Study guide: a two-helix minibinder on a LysR substrate-binding domain

The target is a LysR substrate-binding domain-containing protein from Bacteria, shown here as a sequence that may be one domain of the full protein. LysR-type proteins are a large family of bacterial transcription regulators. Every structure and every binding outcome below is computed; nothing here has been measured.

Target sequence: MVLEQVDTLVATGRSIGRGETGHLSVGFCTSISAGNLRTTLLDFRTRFPRIELAIAERPRTLLMNALRSGTLDVLIVTSDTPSSDNKTLRVWSERVLVALPEDHPLAARDAVYWTDLRDETVLLSHHDSSREFEDLIISKFVSTDDRPKIDRHDVSRSMIKGLVSMKLGISLVMESDMGASFAGLKYRELRDGTGSSHIGFSAHWCADNENPALNRFLEMLAERYSSPSLGD

The starting design is a minibinder of 76 residues, which meets the target through two helices.

Starting design: SGEILRRIEEAMAEVQAVLNPYARRAERARRRYERSGSEDDREAWLILRDRHLRNRRRYLGEFGAQLARIARLLAQ

Modelled complex:
Amino acid sequence: MVLEQVDTLVATGRSIGRGETGHLSVGFCTSISAGNLRTTLLDFRTRFPRIELAIAERPRTLLMNALRSGTLDVLIVTSDTPSSDNKTLRVWSERVLVALPEDHPLAARDAVYWTDLRDETVLLSHHDSSREFEDLIISKFVSTDDRPKIDRHDVSRSMIKGLVSMKLGISLVMESDMGASFAGLKYRELRDGTGSSHIGFSAHWCADNENPALNRFLEMLAERYSSPSLGD
Amino acid sequence: SGEILRRIEEAMAEVQAVLNPYARRAERARRRYERSGSEDDREAWLILRDRHLRNRRRYLGEFGAQLARIARLLAQ
């Protein structure tokens, strides 16, 4: 009786100490409707059901502030995000897609090339990876005269998709967005020459973060993505 | 025996080691708010305080009840 109760107490203490209970807060700037973030978070919840998982999708600046303040333990953001004093780990890459009105001429194609966008208006949100998309547009067009017009809006990614469905322009999304359909939209692969365009993702965390649940999450990321493909 | 007490003490230390990071983050956020006075820093402090208190309540509730049960059995 006593030894059994002591064994139970010790097991409880060790589970807590191994980071198998507690709280983990994750911020991100990509979709969870499909892809690697979704499967990673689901796998984490399955492995550690007693860790309370808090999730935030925010603009990159707010994510970085939350990491510094400690209200987020770890960020999953694009790899070109400045790391400052943070630790980083490359995790995966995602294909870049174009979101089109379903009756758009380009929607009839299997793939769309960057040069096909030159006369289009691209709607971008301030709330997500829009800086990364804007930088990508800049990098893909040699002349500013050949670039699509960029219309930036202070709205969510879902609202941007709504504006696309109203035929106010097109947008860029990541392949993780394909897990959720949106009425009046089609997604098409966005190619750069012979291959898909990609954006890489990295985990960021503070070196002084002692949260044991974070260690479990980082170990799982390293296990799953120790040699991430960045689109090559 | 001494082995039982050692095992209990080790388990208690593991629980405290997990709680300490949450307590330290809440305390750092409190000090930031005291320095800045900003609404953003106040909100961060309250979030981290509540997170710490929630974890503490969870662990002290379960772990403390088990410890009290053992103490009663040892007193017999």
């Amino acid at each position: 009786m006593v030894l059994e109760q002591v064994d139970t107490l010790v097991a409880t203490g060790r589970s807590i100490g191994r980071g198998e209970t507690g709280h983990l807060s994750v911020g991100f700037c990509t979709s969870i409707s499909a892809g690697n973030l979704r499967t990673t978070l689901l796998d984490f919840r399955t492995r550690f059901p007693r860790i309370e998982l808090a999730i935030a999708e925010r603009p990159r600046t707010l994510l970085m502030n939350a990491l510094r303040s400690g209200t987020l333990d770890v960020l999953i953001v694009t790899s070109d995000t400045p790391s400052s004093d943070n630790k980083t780990l490359r995790v995966w890459s995602e294909r870049v897609l174009v979101a089109l009105p379903e009756d758009h001429p380009l929607a009839a194609r299997d793939a769309v090339y960057w040069t096909d966008l030159r006369d289009e208006t691209v709607l971008l949100s301030h709330h997500d990876s829009s800086r990364e998309f804007e930088d990508l547009i800049i990098s893909k067009f040699v002349s500013t005269d050949d670039r699509p017009k960029i219309d930036r809006h202070d709205v969510s990614r879902s609202m941007i998709k709504g504006l696309v469905s109203m035929k106010l322009g097109i947008s860029l999304v990541m392949e993780s967005d394909m897990g959720a359909s949106f009425a009046g939209l089609k997604y098409r692969e966005l190619r750069d020459g012979t291959g898909s365009s990609h954006i890489g993702f990295s985990a960021h965390w503070c070196a002084d973060n002692e949260n044991p649940a974070l260690n479990r999450f980082l170990e799982m990321l390293a296990e799953r993505y120790s040699s991430p493909s960045l689109g090559d | 025996s001494g082995e039982i007490l050692r095992r209990i003490e080790e388990a208690m230390a593991e629980v405290q080691a997990v709680l300490n990071p949450y307590a330290r983050r809440a305390e750092r956020a409190r000090r930031r708010y005291e320095r800045s006075g900003s609404e953003d820093d106040r909100e961060a402090w309250l979030i981290l305080r509540d997170r710490h208190l929630r974890n503490r309540r969870r662990y002290l509730g379960e772990f403390g009840a088990q410890l009290a049960r053992i103490a009663r059995l040892l007193a017999q």

In the modelled complex, the two helices lie against the first stretch of the target. Near one end, binder I4, I8, I70, L73 and L74 cover a greasy patch made by target V2, L3, V6 and L9, while binder F63 also rests on L9. Further along, binder V15, V18 and Y59 touch target I16, and binder Y22 and R51 reach the strand residue H23. Charge pairs surround this core: binder R7 with target D7, R24 with E210, R25 with D73, and R54 with E52.

Each step below tries a replacement on the template, meaning the best design so far. Try to answer each question before reading on.

1. Give me a call on I8V, in the first helix: keep, cut, or indifferent?

Prediction: Indifferent; binding is flat, and the template stays as it was. I8 packs on target L9, and V8 still does. Valine is one carbon smaller than isoleucine but just as greasy, which probably explains why so little changes.

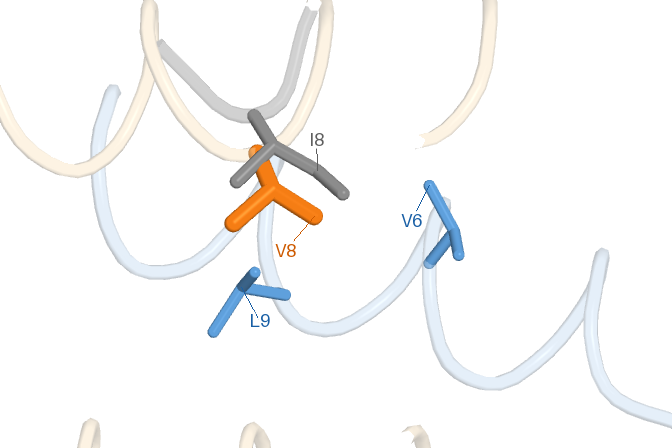
Close-up of I8V, with the old side chain in gray, the new one in orange, and target V6 and L9 in blue. The close-ups each come from a single predicted structure, whose polar contacts are dashed; the discussion ignores those that don't recur across predictions.

2. For the I4V/A44G variant, with one replacement in each helix, indicate the direction of any change in binding to the target.

Prediction: Downward; binding deteriorates, so the template is kept. I4 packs on target L3 and V6, whereas the shorter V4 only grazes them. A44 sits at the edge of the interface near target S69 and T71, and G44 keeps just a faint contact with T71. Lost greasy contact at position 4 may contribute, but glycine also tends to loosen helices, and this pair cannot say which replacement does the harm.

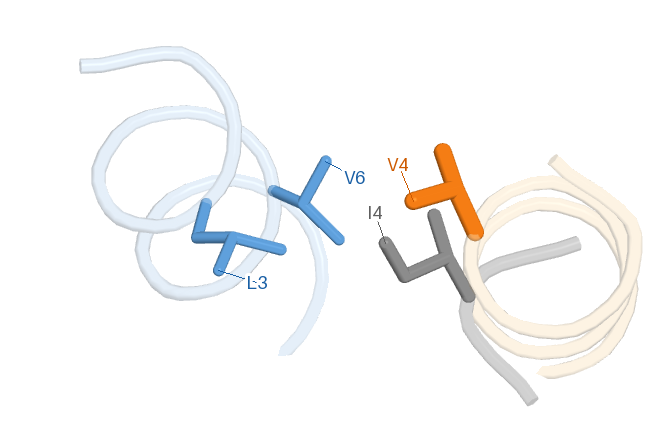
Close-up of I4V, with the old side chain in gray, the new one in orange, and target L3 and V6 in blue.

3. Which direction does binding move with I4L, again near the start of the first helix?

Prediction: Nowhere; it stays flat, and the template is unchanged. L4 packs on target L3 and V6 just as I4 does. Leucine and isoleucine have the same number of carbons and are equally nonpolar, so the patch probably sees much the same surface.

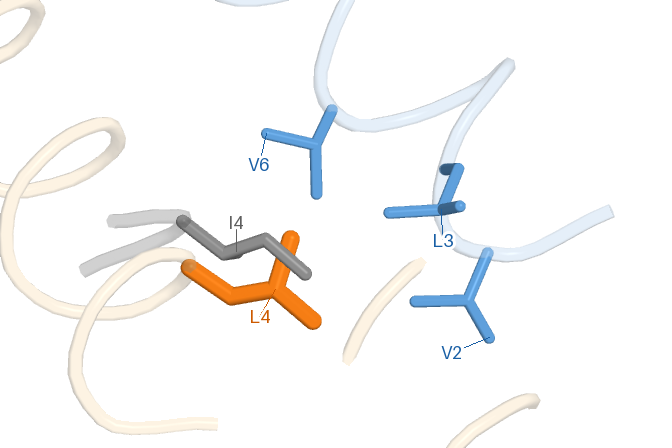
Close-up of I4L, with the old side chain in gray, the new one in orange, and target V2, L3 and V6 in blue.

4. Would you be so kind as to tell me whether the F63Y variant, changed in the second helix, binds the target more tightly or more loosely than the template does?

Prediction: Neither; it binds about as well, and the template stands. F63 packs on target L9. Y63 keeps that contact, adds T12 and G13, and its side chain hydrogen-bonds to the backbone of L9 and G13. Meanwhile, binder Y59 loses its packing on target T21 and its hydrogen bond to the T21 backbone. The gains and losses may roughly cancel.

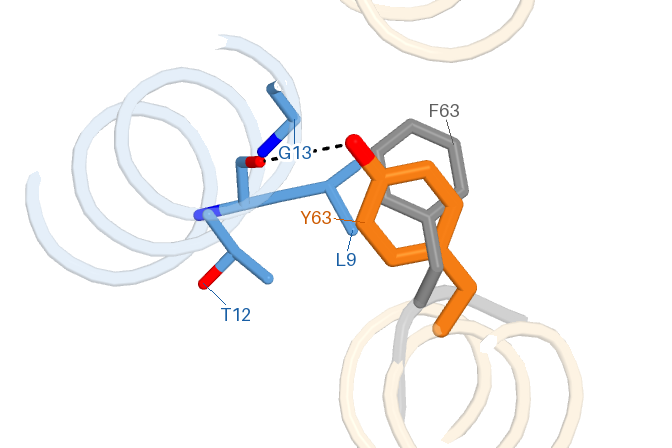
Close-up of F63Y, with the old side chain in gray, the new one in orange, and target L9, T12 and G13 in blue.

5. How would binding to the target shift if the binder took on L73F, near the end of the second helix?

Prediction: It would probably not shift, so the template carries on. L73 packs on target V2 and Q5; F73 packs on M1 and V2 instead. Nearby, binder R69 loses both its packing and its hydrogen bond with Q5. The larger ring finds new greasy contact, perhaps just enough to offset what is lost around Q5.

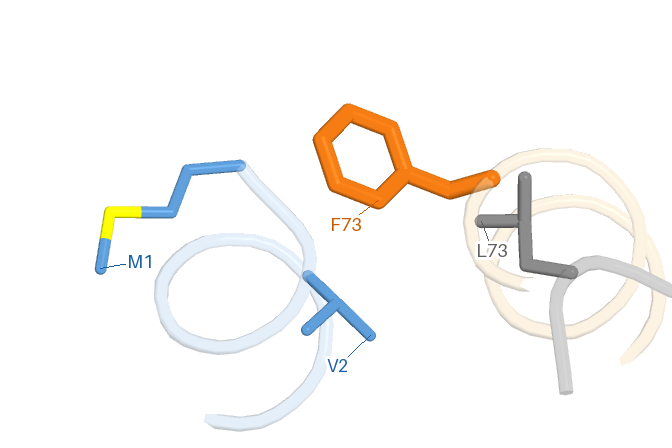
Close-up of L73F, the old binder laid onto the new pose, with the old side chain in gray, the new one in orange, and target M1 and V2 in blue.

6. Is this binder improved by V15Y, midway along the first helix?

Prediction: It appears not; nothing changes, and the template is retained. V15 packs on target I16, and Y15 covers both I16 and G13. Binder A11 also settles on target L9, but binder E14 comes away from target R14 and V18 from P212. The bulkier side chain seems to redistribute contact more than add to it.

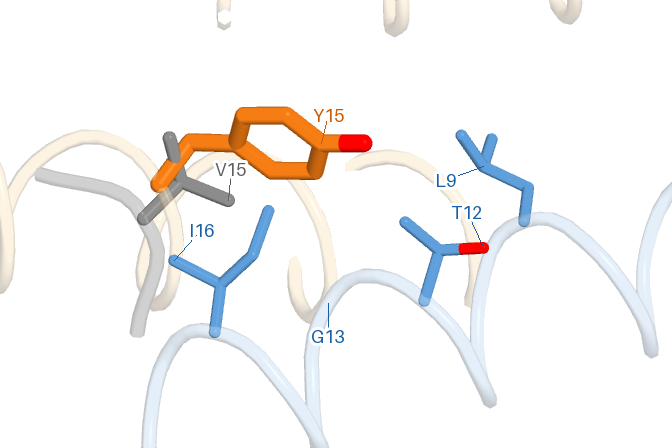
Close-up of V15Y, with the old side chain in gray, the new one in orange, and target L9, T12, G13 and I16 in blue.

7. Give me a call on A11G, in the first helix: keep, cut, or indifferent?

Prediction: Indifferent; binding is flat, and the template does not change. A11 has only slight contact with target L9, V10 and G13, and G11 keeps a trace of it at G13 alone. Binder E14 also loses its packing on target R14. A single methyl group with so little contact probably has little to give up.

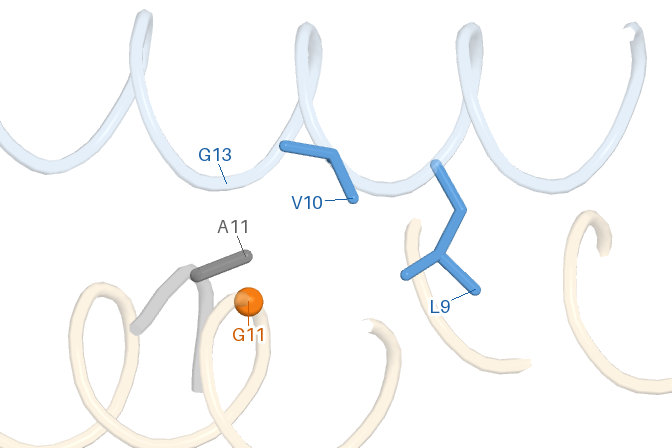
Close-up of A11G, with the old side chain in gray, the new one in orange, and target L9, V10 and G13 in blue.

8. For the E14I/N55L variant, again with one replacement in each helix, indicate the direction of any change in binding to the target.

Prediction: Upward; binding improves, and both replacements enter the template. E14 packs on target R14, while I14 has only light contact with G13, R14 and G17. N55 sits at the margin near target G22 and H23; L55 packs on both. Binder R25 gains a hydrogen bond to target N209, and Y59 loses one to the T21 backbone. The new greasy contact from L55 is a plausible source of the gain, but the two replacements are never tested apart, so neither earns the credit.

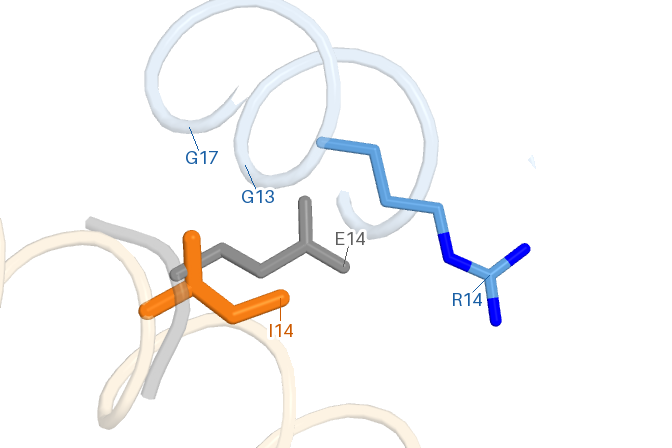
Close-up of E14I, with the old side chain in gray, the new one in orange, and target G13, R14 and G17 in blue.

9. Which direction does binding move with Y22S, towards the end of the first helix?

Prediction: Nowhere; it stays flat, and the template from step 8 remains. Y22 packs on target N211, hydrogen-bonds to it, and also hydrogen-bonds to the H23 backbone. S22 holds no steady contact with the target at all. Binder Y59 merely trades one backbone hydrogen bond, at target G22, for another at T21. The contacts do not explain why so large a local loss costs nothing in the prediction.

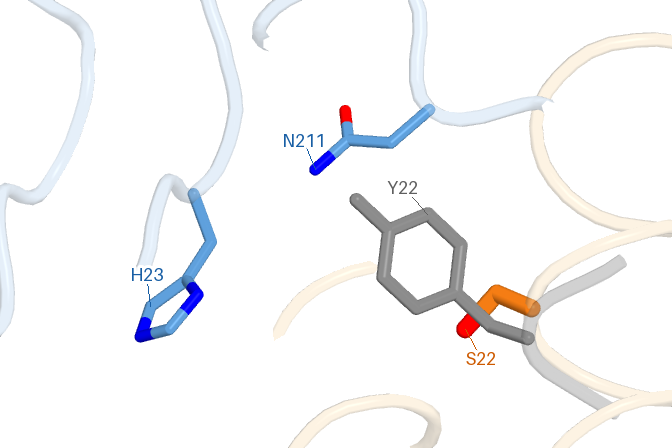
Close-up of Y22S, with the old side chain in gray, the new one in orange, and target H23 and N211 in blue.

10. Would you be so kind as to tell me whether the F63M variant binds the target more tightly or more loosely than the template does?

Prediction: More tightly than the reference, so M63 joins the template. In the current template, F63 packs on target L9, T12 and G13, and M63 touches the same three residues. Methionine stays nonpolar but gives up the ring. The contacts look alike before and after, so they do not account for the gain.

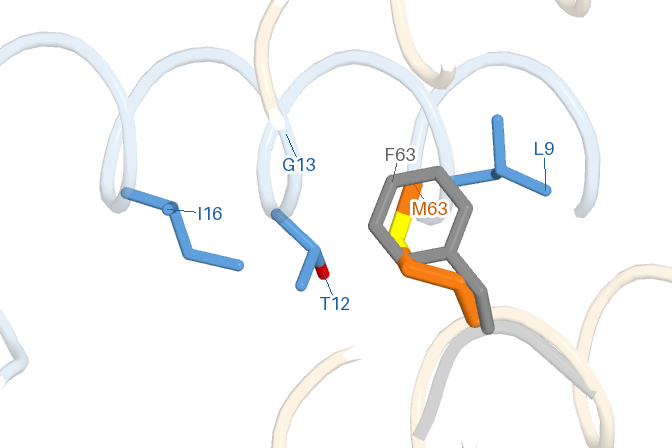
Close-up of F63M, with the old side chain in gray, the new one in orange, and target L9, T12, G13 and I16 in blue.

11. How would binding to the target shift if the binder took on I8V/I70N, one replacement in each helix?

Prediction: It would likely weaken, and the template keeps both isoleucines. V8 still packs on target L9, as I8 does. I70 packs on Q5, V6 and L9, but N70 keeps only Q5. Elsewhere, binder E10 gains a salt bridge with target R14, while R7 loses its packing on V10. Since I8V alone is flat in step 1, suspicion falls on I70N, which puts a polar amide against a greasy patch; still, I70N is not tested by itself.

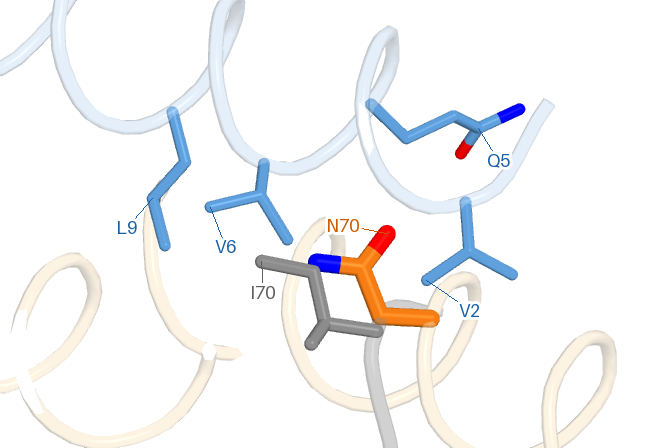
Close-up of I70N, with the old side chain in gray, the new one in orange, and target V2, Q5, V6 and L9 in blue.

12. Is this binder improved by Y22W, at the position seen in step 9?

Prediction: It appears so, and W22 enters the template. Y22 hydrogen-bonds to target N211 and to the H23 backbone; W22 gives up both bonds and packs on H23 and N211. Binder R58 gains a hydrogen bond to target T21, while Y59 exchanges hydrogen bonds for packing on G22. The broad aromatic surface of tryptophan may suit this spot better than tyrosine's polar contacts, which step 9 suggests count for little.

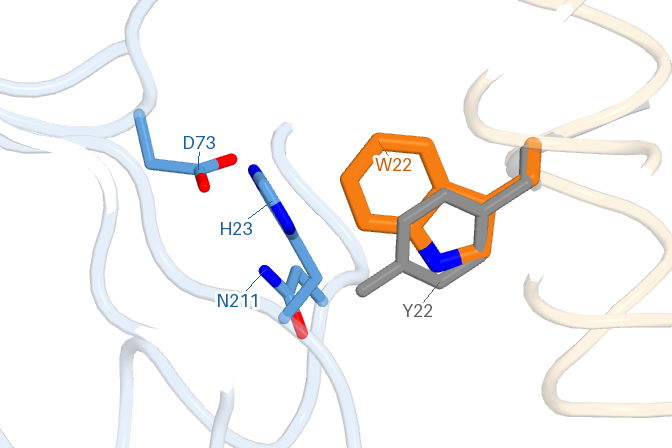
Close-up of Y22W, with the old side chain in gray, the new one in orange, and target H23, D73 and N211 in blue.

13. Give me a call on R25Y, near the end of the first helix: keep, cut, or indifferent?

Prediction: Indifferent; binding is flat, and the template is untouched. R25 forms a salt bridge with target D73 and hydrogen bonds to N209 and the G70 backbone. Y25 has one hydrogen bond, to the E210 backbone, and binder W22 loses its packing on H23. The contacts alone would suggest a loss, and they do not explain why none is predicted.

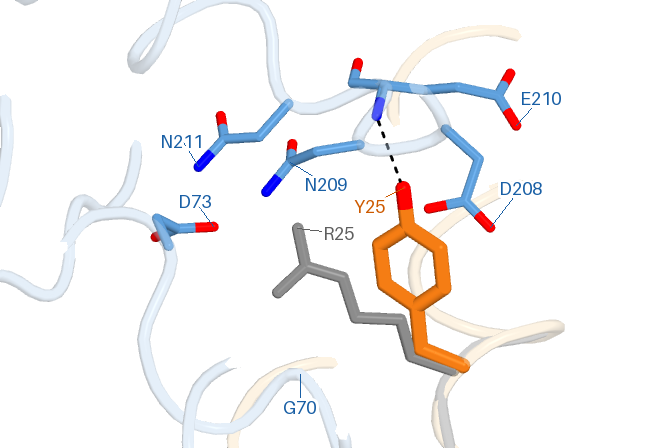
Close-up of R25Y, with the old side chain in gray, the new one in orange, and target G70, D73, D208, N209, E210 and N211 in blue.

14. For the L74F variant, changed near the end of the second helix, indicate the direction of any change in binding to the target.

Prediction: No directional change, so the template holds. L74 packs on target V2, and F74 does the same. Both side chains are nonpolar, and the extra size of the ring reaches no further target residue, which probably leaves little to gain.

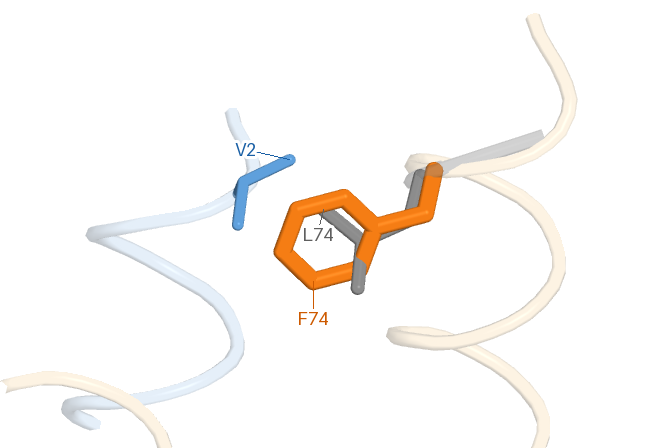
Close-up of L74F, with the old side chain in gray, the new one in orange, and target V2 in blue.

15. Which direction does binding move with A11Q, at the position seen in step 7?

Prediction: Nowhere; it stays flat, and the template is again kept. A11 has slight contact with target L9, V10 and G13. Q11 packs on all three and hydrogen-bonds to the R14 backbone, while binder Q66 gains a hydrogen bond to T12. Against that, binder R58 loses its hydrogen bond to T21, and M63 its packing on G13. Gains at one site may be paid for at others.

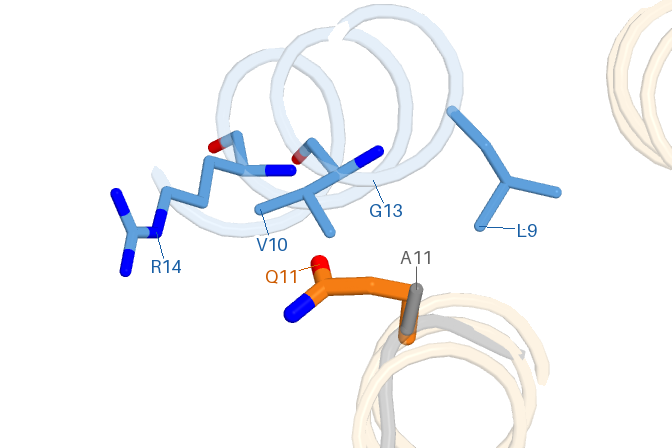
Close-up of A11Q, with the old side chain in gray, the new one in orange, and target L9, V10, G13 and R14 in blue.

The best design overall is therefore the template from step 12, which carries E14I/N55L, F63M and Y22W. It is predicted to bind far better than the starting design, and its modelled interface is a confident one.

Final design: SGEILRRIEEAMAIVQAVLNPWARRAERARRRYERSGSEDDREAWLILRDRHLRLRRRYLGEMGAQLARIARLLAQ

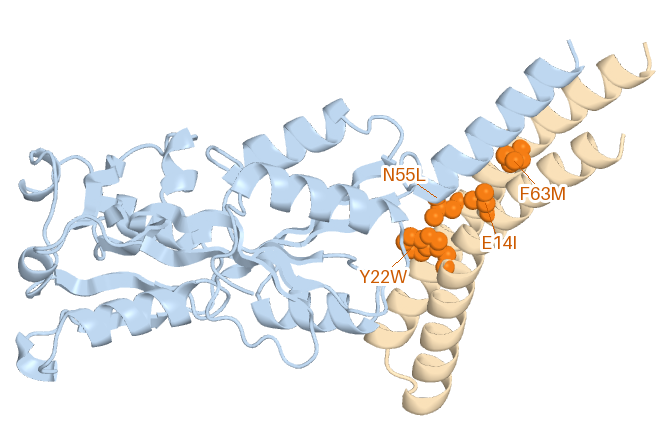
The whole final complex, with the target in pale blue, the binder in pale orange, and the side chains that differ from the start as orange spheres.

What does this target want from a binder? The predictions favor a greasy seam along target V2, L3, V6 and L9, filled by nonpolar side chains at binder positions 4, 8, 70, 73 and 74. The exact shape often matters little: I4L, I8V, L73F and L74F are all flat. Polarity or lost contact looks riskier. I70N and I4V each appear in a weakened pair, so a polar residue at 70 and a shortened one at 4 are best avoided, though neither is proven to be the cause.

At position 63, beside target L9, T12 and G13, methionine is favored over phenylalanine, while tyrosine merely matches phenylalanine. At position 22, beside H23 and N211, tryptophan is favored, while serine does no better or worse than tyrosine. Isoleucine at 14 with leucine at 55 is favored as a pair, leucine adding greasy contact at G22 and H23.

Around this seam, the model places arginines against acidic target residues: R7 by D7, R24 by E210, R25 by D73 and R54 by E52. Only R25 is tested, and its replacement by tyrosine is flat, so a charge pair on display is not always one that the prediction depends on. Position 11 gains nothing from glycine or glutamine, nor position 15 from tyrosine. The broader lesson is to keep the greasy seam nonpolar, and to be wary of counting new contacts as gains when others disappear nearby.